# Side-chain preferences of a minibinder against a tail completion protein

## The starting interface

The starting design is an 85-residue minibinder that lays two helices across the strands and neighbouring loops of its target, a tail completion protein. The structures and binding effects described here are a model's best guesses, computed rather than measured.

Target sequence: MSKRLDVLKALTAHLEGITPENGYKHNLSRRVFRGRTRFGADKMTNLPMLSILESKAPDFGMPADEENTVRLDEWILLVQGWAKDDPINPTDPVYLLAAEVEARLGMLTVLDENGSPIYPGVYRLGQKIAKLTLAQPVVRPPEEGLSDTSFFFLPIRVGIKTDLRNP

Starting design: GEKEREIAKLQQQIAKLLQFQADLAQAFKEFAVQGLDERFAHDHNPERKRRDNERARREIEAWAAEFFADALNSLLQKLEDAENR

The predicted pose of the binder on its target:
């Protein structure tokens, strides 16, 4: 079983929790995919939607911790999102979508003033990850030849601990 | 005429795609620098940090090019077809 695939599946399920039932404006139930790179090419018209990609950017988390029983591996993922354009201000819906995605991902790491997780039920995806860092979303309007709708990219860096006692 | 307008449009689309590719690569490079700073905060090894940064920048550029390769190749094929009419 791939730990990276397990993390991607858990992240998918977490992001699919962006639903009106959970207090969000968007509904991403069954609309978070893995590995889709094409902008408008697959005729998936049920917007909004996300795709999670594993980037080939370098993994910098190689030394084990001081106990030498746990190795921290970090890799960069790309969260892509598409939303239906507003007729007057085309990118406004994508900015709103990106904000909810950022907030939902922030639930995995946010701590209160005492250092306790604000959302303990989802914190670090139930310890499947050790670290999550978000870049800034990059929002683009629809561009002929790239995407029929506005979209964003959100790079994230994910830390995974490998327990060397159980390789 | 019509042919020249089609060629100019395709050239503009290619330029926009390449600019977006560069912008995405730059955003990832900035993200990588942040990660390297965190990694080396307690490990003073400036030569390794420099080598890791150079490798990260090259790999990010390659990744960005690979990410957009299908779109770019489609536009280049359309441009070649238009030029050969």

Along helix 1, binder Phe20, Leu24, Phe28 and Phe31 cover a largely nonpolar strip that includes target Phe151, Phe153, Pro155 and Ile76. From helix 2, binder Trp63 and Phe67 meet target Leu78 and its surroundings. The target loop carrying Glu144 and Leu146 borders one end of the site, and the loop carrying Phe60 borders the other. Each design is made from and compared with the parent, the best design so far, and its edits are carried forward only if predicted binding improves.

## Helix 1 and the flanking loops

The first design combines L17E and L24R, replacing binder leucines that rest on target Leu146 and Phe153, respectively. Against the parent, this variant is predicted to bind more weakly. It cannot be placed reliably on the target, plausibly because charged groups now face nonpolar surfaces, although the two edits cannot be judged separately.

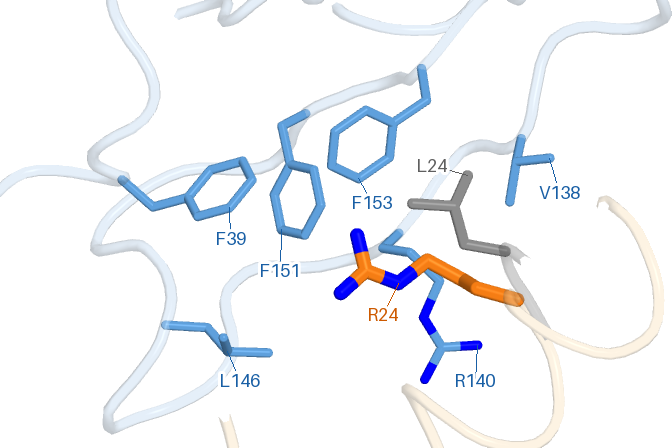
L24R, overlaid on the parent's pose near target Phe151 and Phe153, with the old side chain gray, the new one orange and target residues blue. In every panel, a dashed line is a polar contact in that particular model; the text follows the consensus of the predictions, so the two can differ.

F20L removes a binder ring that touches target Arg140, Leu146, Phe151 and Phe153. The edit leaves the predicted association about the same. Leucine loses target Leu146 but reaches the others, which suggests that a smaller nonpolar group covers this patch adequately.

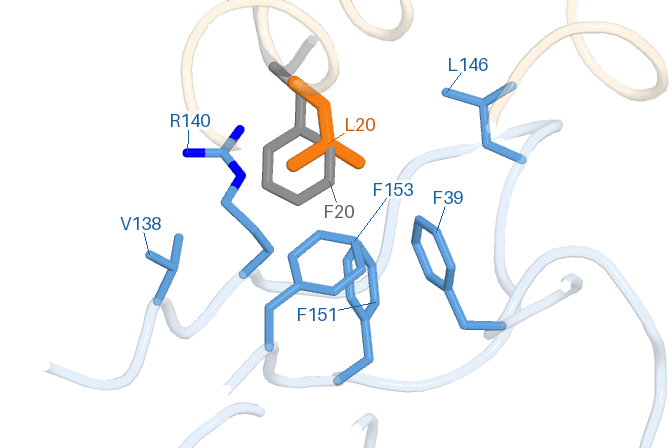
F20L beside target Arg140, Leu146, Phe151 and Phe153.

The next design pairs Q13R with R39I. Binder Gln13 lies against target Glu144, while binder Arg39 leans on target Phe60 and hydrogen-bonds to its backbone. In the prediction, the variant looks neither better nor worse than the parent. The new arginine forms a salt bridge with target Glu144, but binder Lys9 loses its own. The isoleucine gives up the hydrogen bond and nestles against target Phe60, Gly61, Met62 and Glu74, so gains and losses may cancel.

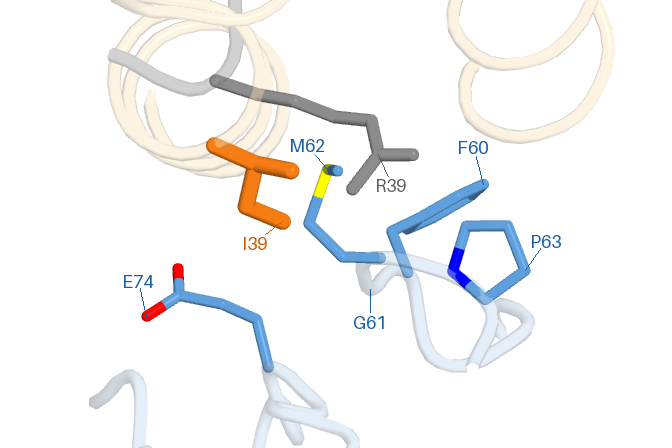
R39I beside target Phe60, Gly61, Met62 and Glu74.

L36W enlarges another binder residue that touches target Phe60. For this binder, the edit is computed to be roughly neutral. Tryptophan finds no additional partner, and the distant salt bridge between binder Lys9 and target Glu144 disappears without evident cost.

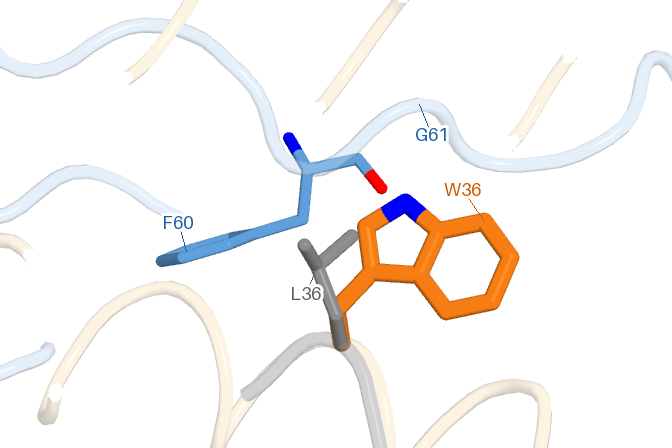
L36W beside target Phe60 and Gly61.

F31P replaces a binder residue seated among target Ile76, Thr133, Leu134, Ala135, Pro155, Ile156 and Arg157, with a backbone hydrogen bond to that arginine. Modelled binding moves downward from the parent. No dependable pose emerges, probably because proline both vacates the pocket and disturbs the helix.

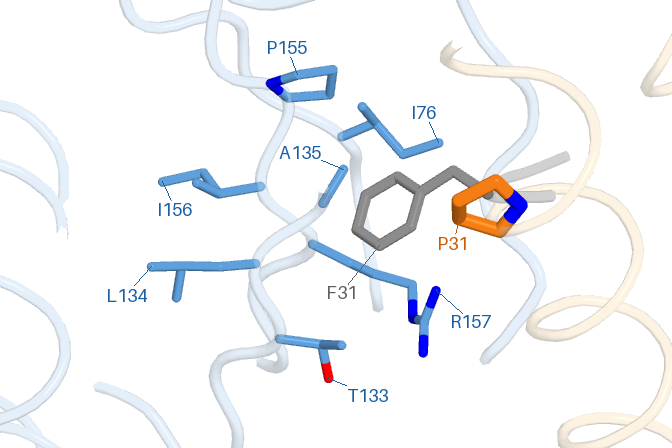
F31P, overlaid on the parent's pose near target Ile76, Ala135, Pro155 and Arg157.

L36Y puts a phenol ring in place of the binder leucine beside target Phe60. It would seem to leave predicted affinity about where it was. Tyrosine keeps the same partner, as tryptophan does, suggesting that extra bulk adds little at this edge.

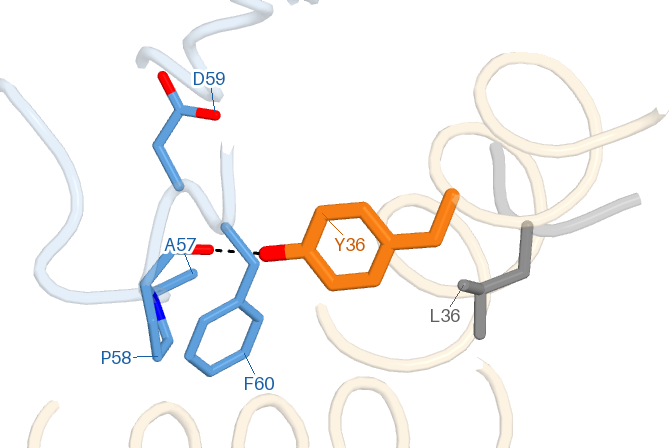
L36Y beside the target loop from Ala57 to Phe60.

## The central strands and their rim

F28L shrinks a binder side chain that contacts target Ser55, Ile76, Leu78 and Pro155. This variant is predicted to bind more tightly, and it becomes the parent. Leucine retains only target Pro155, and binder Phe67 loses touch with target Leu78. The contacts do not explain the gain, though the ring may have been too bulky for a comfortable fit.

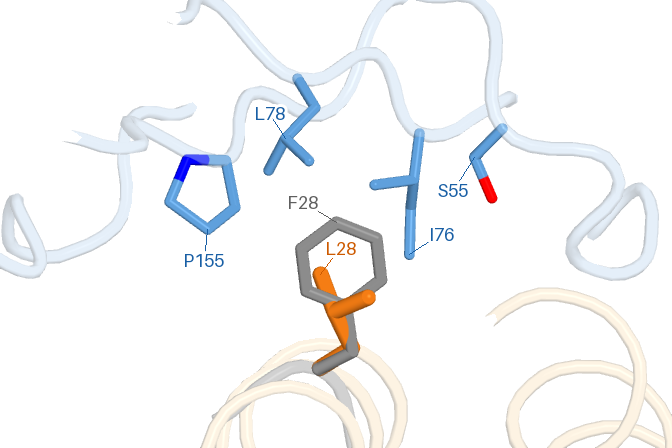
F28L among target Ser55, Ile76, Leu78 and Pro155.

On helix 2, A56M lengthens a binder residue that touches target Pro58 in this parent. The computed association is essentially unaltered. Methionine reaches target Phe60 as well, but additional contact with this loop appears to be worth little.

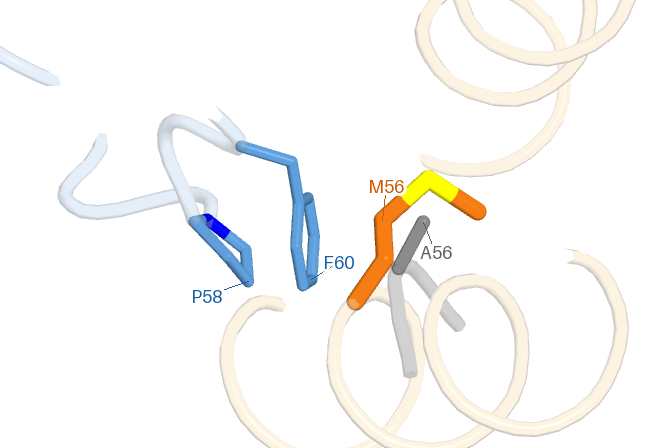
A56M beside target Pro58 and Phe60.

F31N exchanges the binder ring in the pocket between target Ile76, Ala135 and Pro155 for a small amide. The variant looks like a worse binder than the parent in the model. Asparagine touches target Ala135 and hydrogen-bonds to Arg157, but this probably cannot repay the loss of buried nonpolar surface.

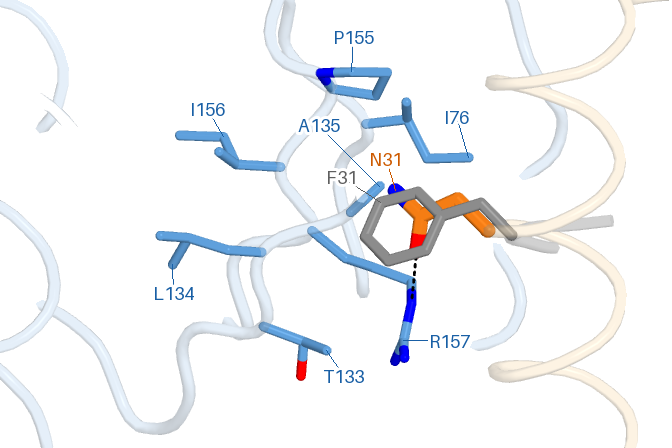
F31N among target Ile76, Ala135, Pro155 and Arg157.

L28E places an acid where binder Leu28 meets target Pro155. The edit is predicted to hinder binding severely, and the binder's position becomes uncertain. Since both leucine and phenylalanine support a defined complex, the likely difficulty is the cost of stripping water from a carboxylate in nonpolar surroundings.

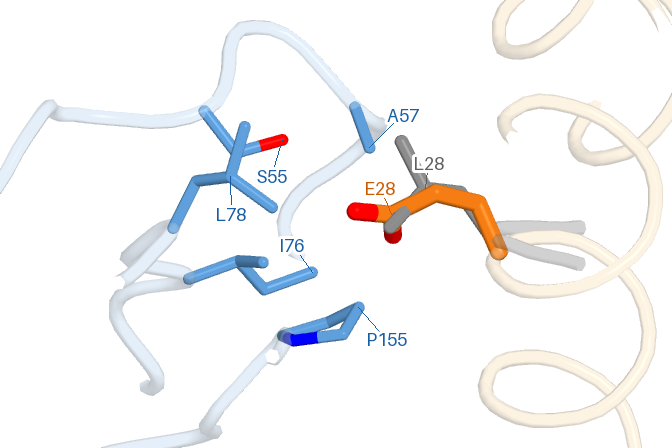
L28E near target Ile76, Leu78 and Pro155.

L24E and E59S together replace binder residues that lie against target Phe153 and Pro58, respectively. Modelled binding falls far below that of the parent, leaving no trustworthy contacts to inspect. A charge at binder position 24 is a plausible cause, as in the design containing L24R, but neither design isolates it.

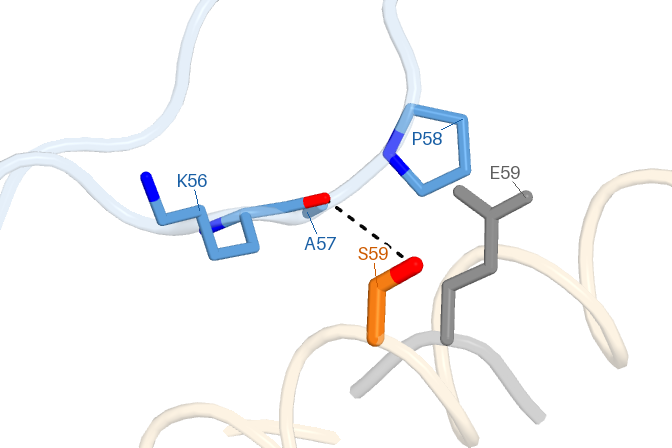
E59S near target Lys56, Ala57 and Pro58.

Q13K introduces a positive charge where binder Gln13 touches target Glu144. Predicted affinity would seem to stay about where it was. Lysine forms a salt bridge with that glutamate, as arginine does, but competition from water probably makes such pairing at the rim of little value.

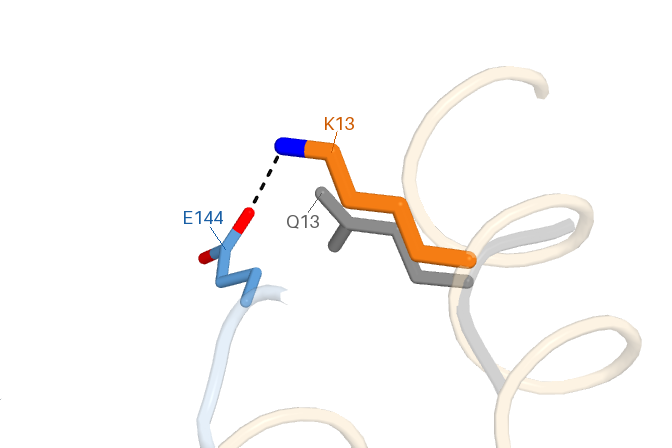
Q13K beside target Glu144.

The following design combines F31Y and L75W. Binder Phe31 fills the pocket beside target Ile76 and Pro155, whereas binder Leu75 has no persistent target contact. Compared with the parent, the variant is expected to bind far more weakly. No reliable arrangement is found. The pocket may lack room or a partner for the tyrosine hydroxyl, but the tryptophan could also be responsible.

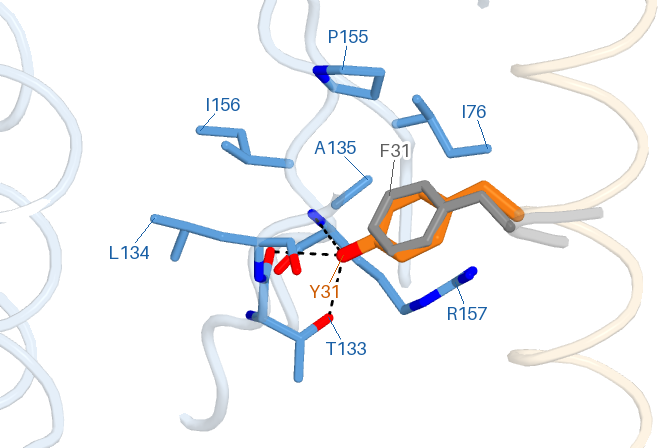
F31Y near target Ile76, Thr133, Ala135 and Pro155.

## The surface around target Phe39 and Leu53

F20W and I60M alter both helices. Binder Phe20 contacts target Arg140, Leu146, Phe151 and Phe153, while binder Ile60 only grazes target Ala57. Together the edits strengthen the predicted association, and both pass into the parent. Tryptophan gives up target Phe153 but reaches Phe39 and Glu143, and methionine brushes target Ser55 and Ile76. Elsewhere, binder Lys16 gains contact with target Leu146, and binder Trp63 trades target Lys56 for Leu53. The broader ring may cover its patch better, although either edit could supply the gain.

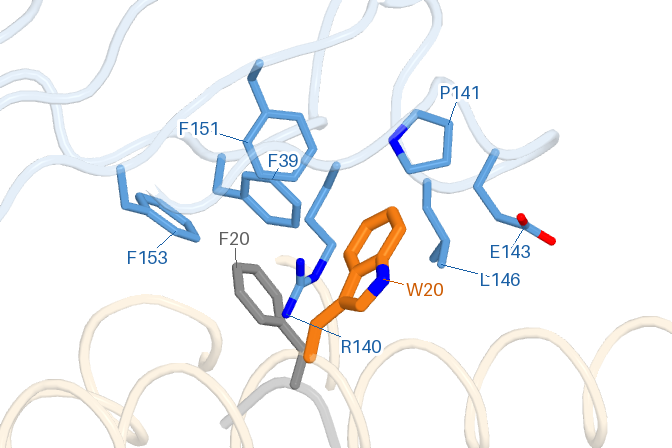
F20W among target Phe39, Arg140, Glu143, Leu146 and Phe151.

F67I replaces a binder ring that now rests against target Leu53, Gln80 and Phe153. In the prediction, the variant looks like a better binder, and it becomes the parent. Isoleucine keeps only target Leu53, while binder Asp23 gains contact with target Arg140. A smaller side chain may let the helices settle more comfortably, though the contacts alone do not establish this.

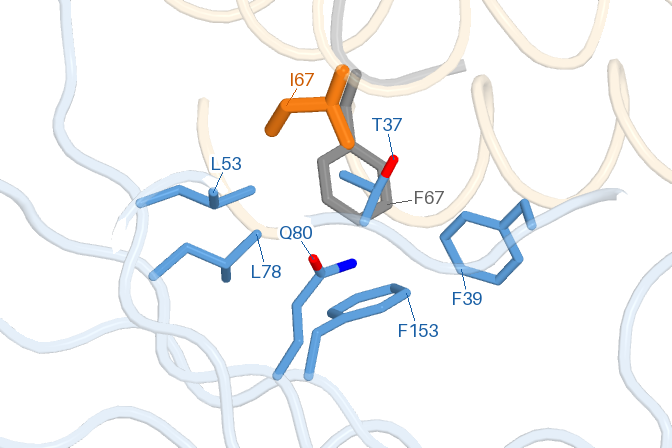
F67I beside target Leu53, Gln80 and Phe153.

I67V trims a carbon from the same binder residue, next to target Leu53. The edit is computed to be about neutral for binding, so isoleucine stays. Valine preserves the contact, suggesting that either compact, branched side chain suffices.

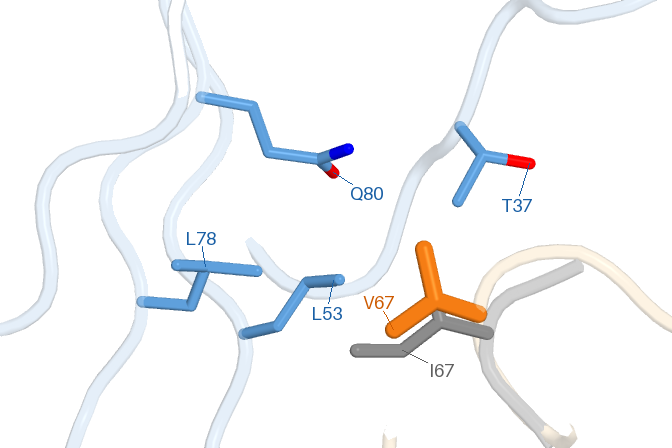
I67V beside target Thr37, Leu53, Leu78 and Gln80.

Farther along helix 2, L75V shortens a binder leucine that only skims target Leu146. Modelled binding moves neither clearly up nor down. Valine makes the same marginal contact, so this position probably contributes little directly.

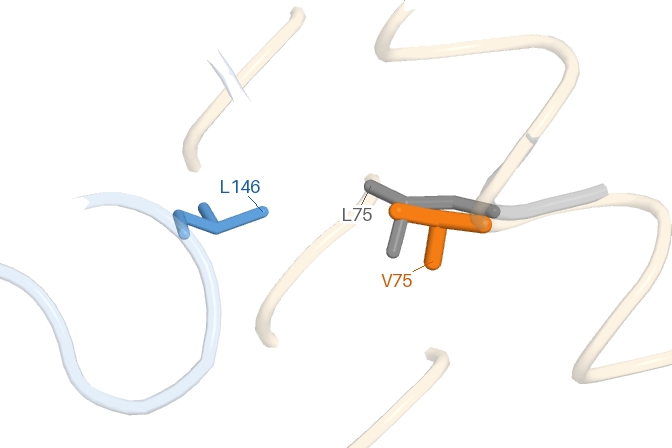
L75V near target Leu146.

W63N removes a binder indole that spreads over target Leu53, Glu54, Ser55, Ile76, Leu77 and Leu78 and hydrogen-bonds to the Glu54 backbone. The edit would seem to leave predicted affinity lower. Asparagine hydrogen-bonds to target Ser55 and the Lys56 backbone, but these bonds apparently cannot replace broad coverage of the strands.

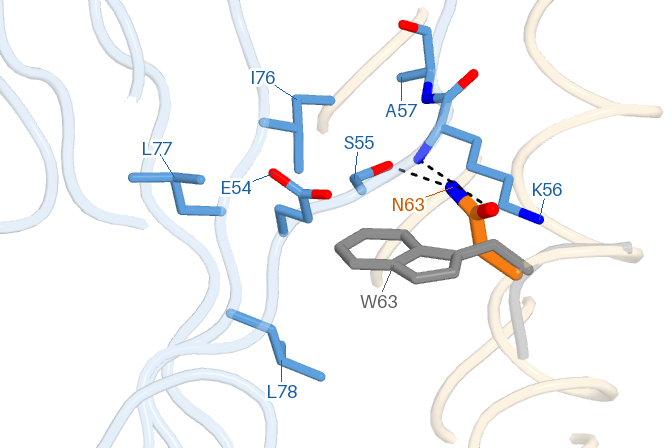
W63N among target Glu54, Ser55, Lys56, Ile76 and Leu78.

## The interface as a whole

The best design of the series carries F20W, F28L, I60M and F67I. It is predicted to bind far better than the starting design, with a confidently modelled interface.

Final design: GEKEREIAKLQQQIAKLLQWQADLAQALKEFAVQGLDERFAHDHNPERKRRDNERARREMEAWAAEIFADALNSLLQKLEDAENR

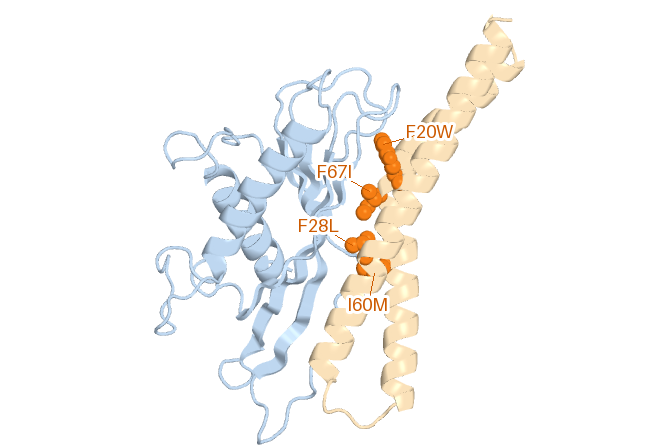
The final complex, with the target pale blue, the binder pale orange and the side chains that differ from the start as orange spheres.

The predictions favor a nonpolar binding face anchored by two aromatic residues: binder Phe31 in the pocket beside target Ile76 and Pro155, and binder Trp63 across target Leu53 and Leu78. Nearby they prefer smaller aliphatic groups to phenylalanine, with leucine at binder position 28 and isoleucine or valine at 67. Binder position 20 accepts nonpolar side chains of different sizes, and tryptophan there is favored in combination with Met60. Binder Leu17 and Leu24 are best kept nonpolar, although that evidence comes only from paired edits.

The predictions argue against charge on this central face, small polar replacements for either anchor, proline at binder position 31, and the pairing of F31Y with L75W. At the rim, new salt bridges to target Glu144 and larger side chains against target Phe60 are tolerated but bring no clear gain in predicted binding.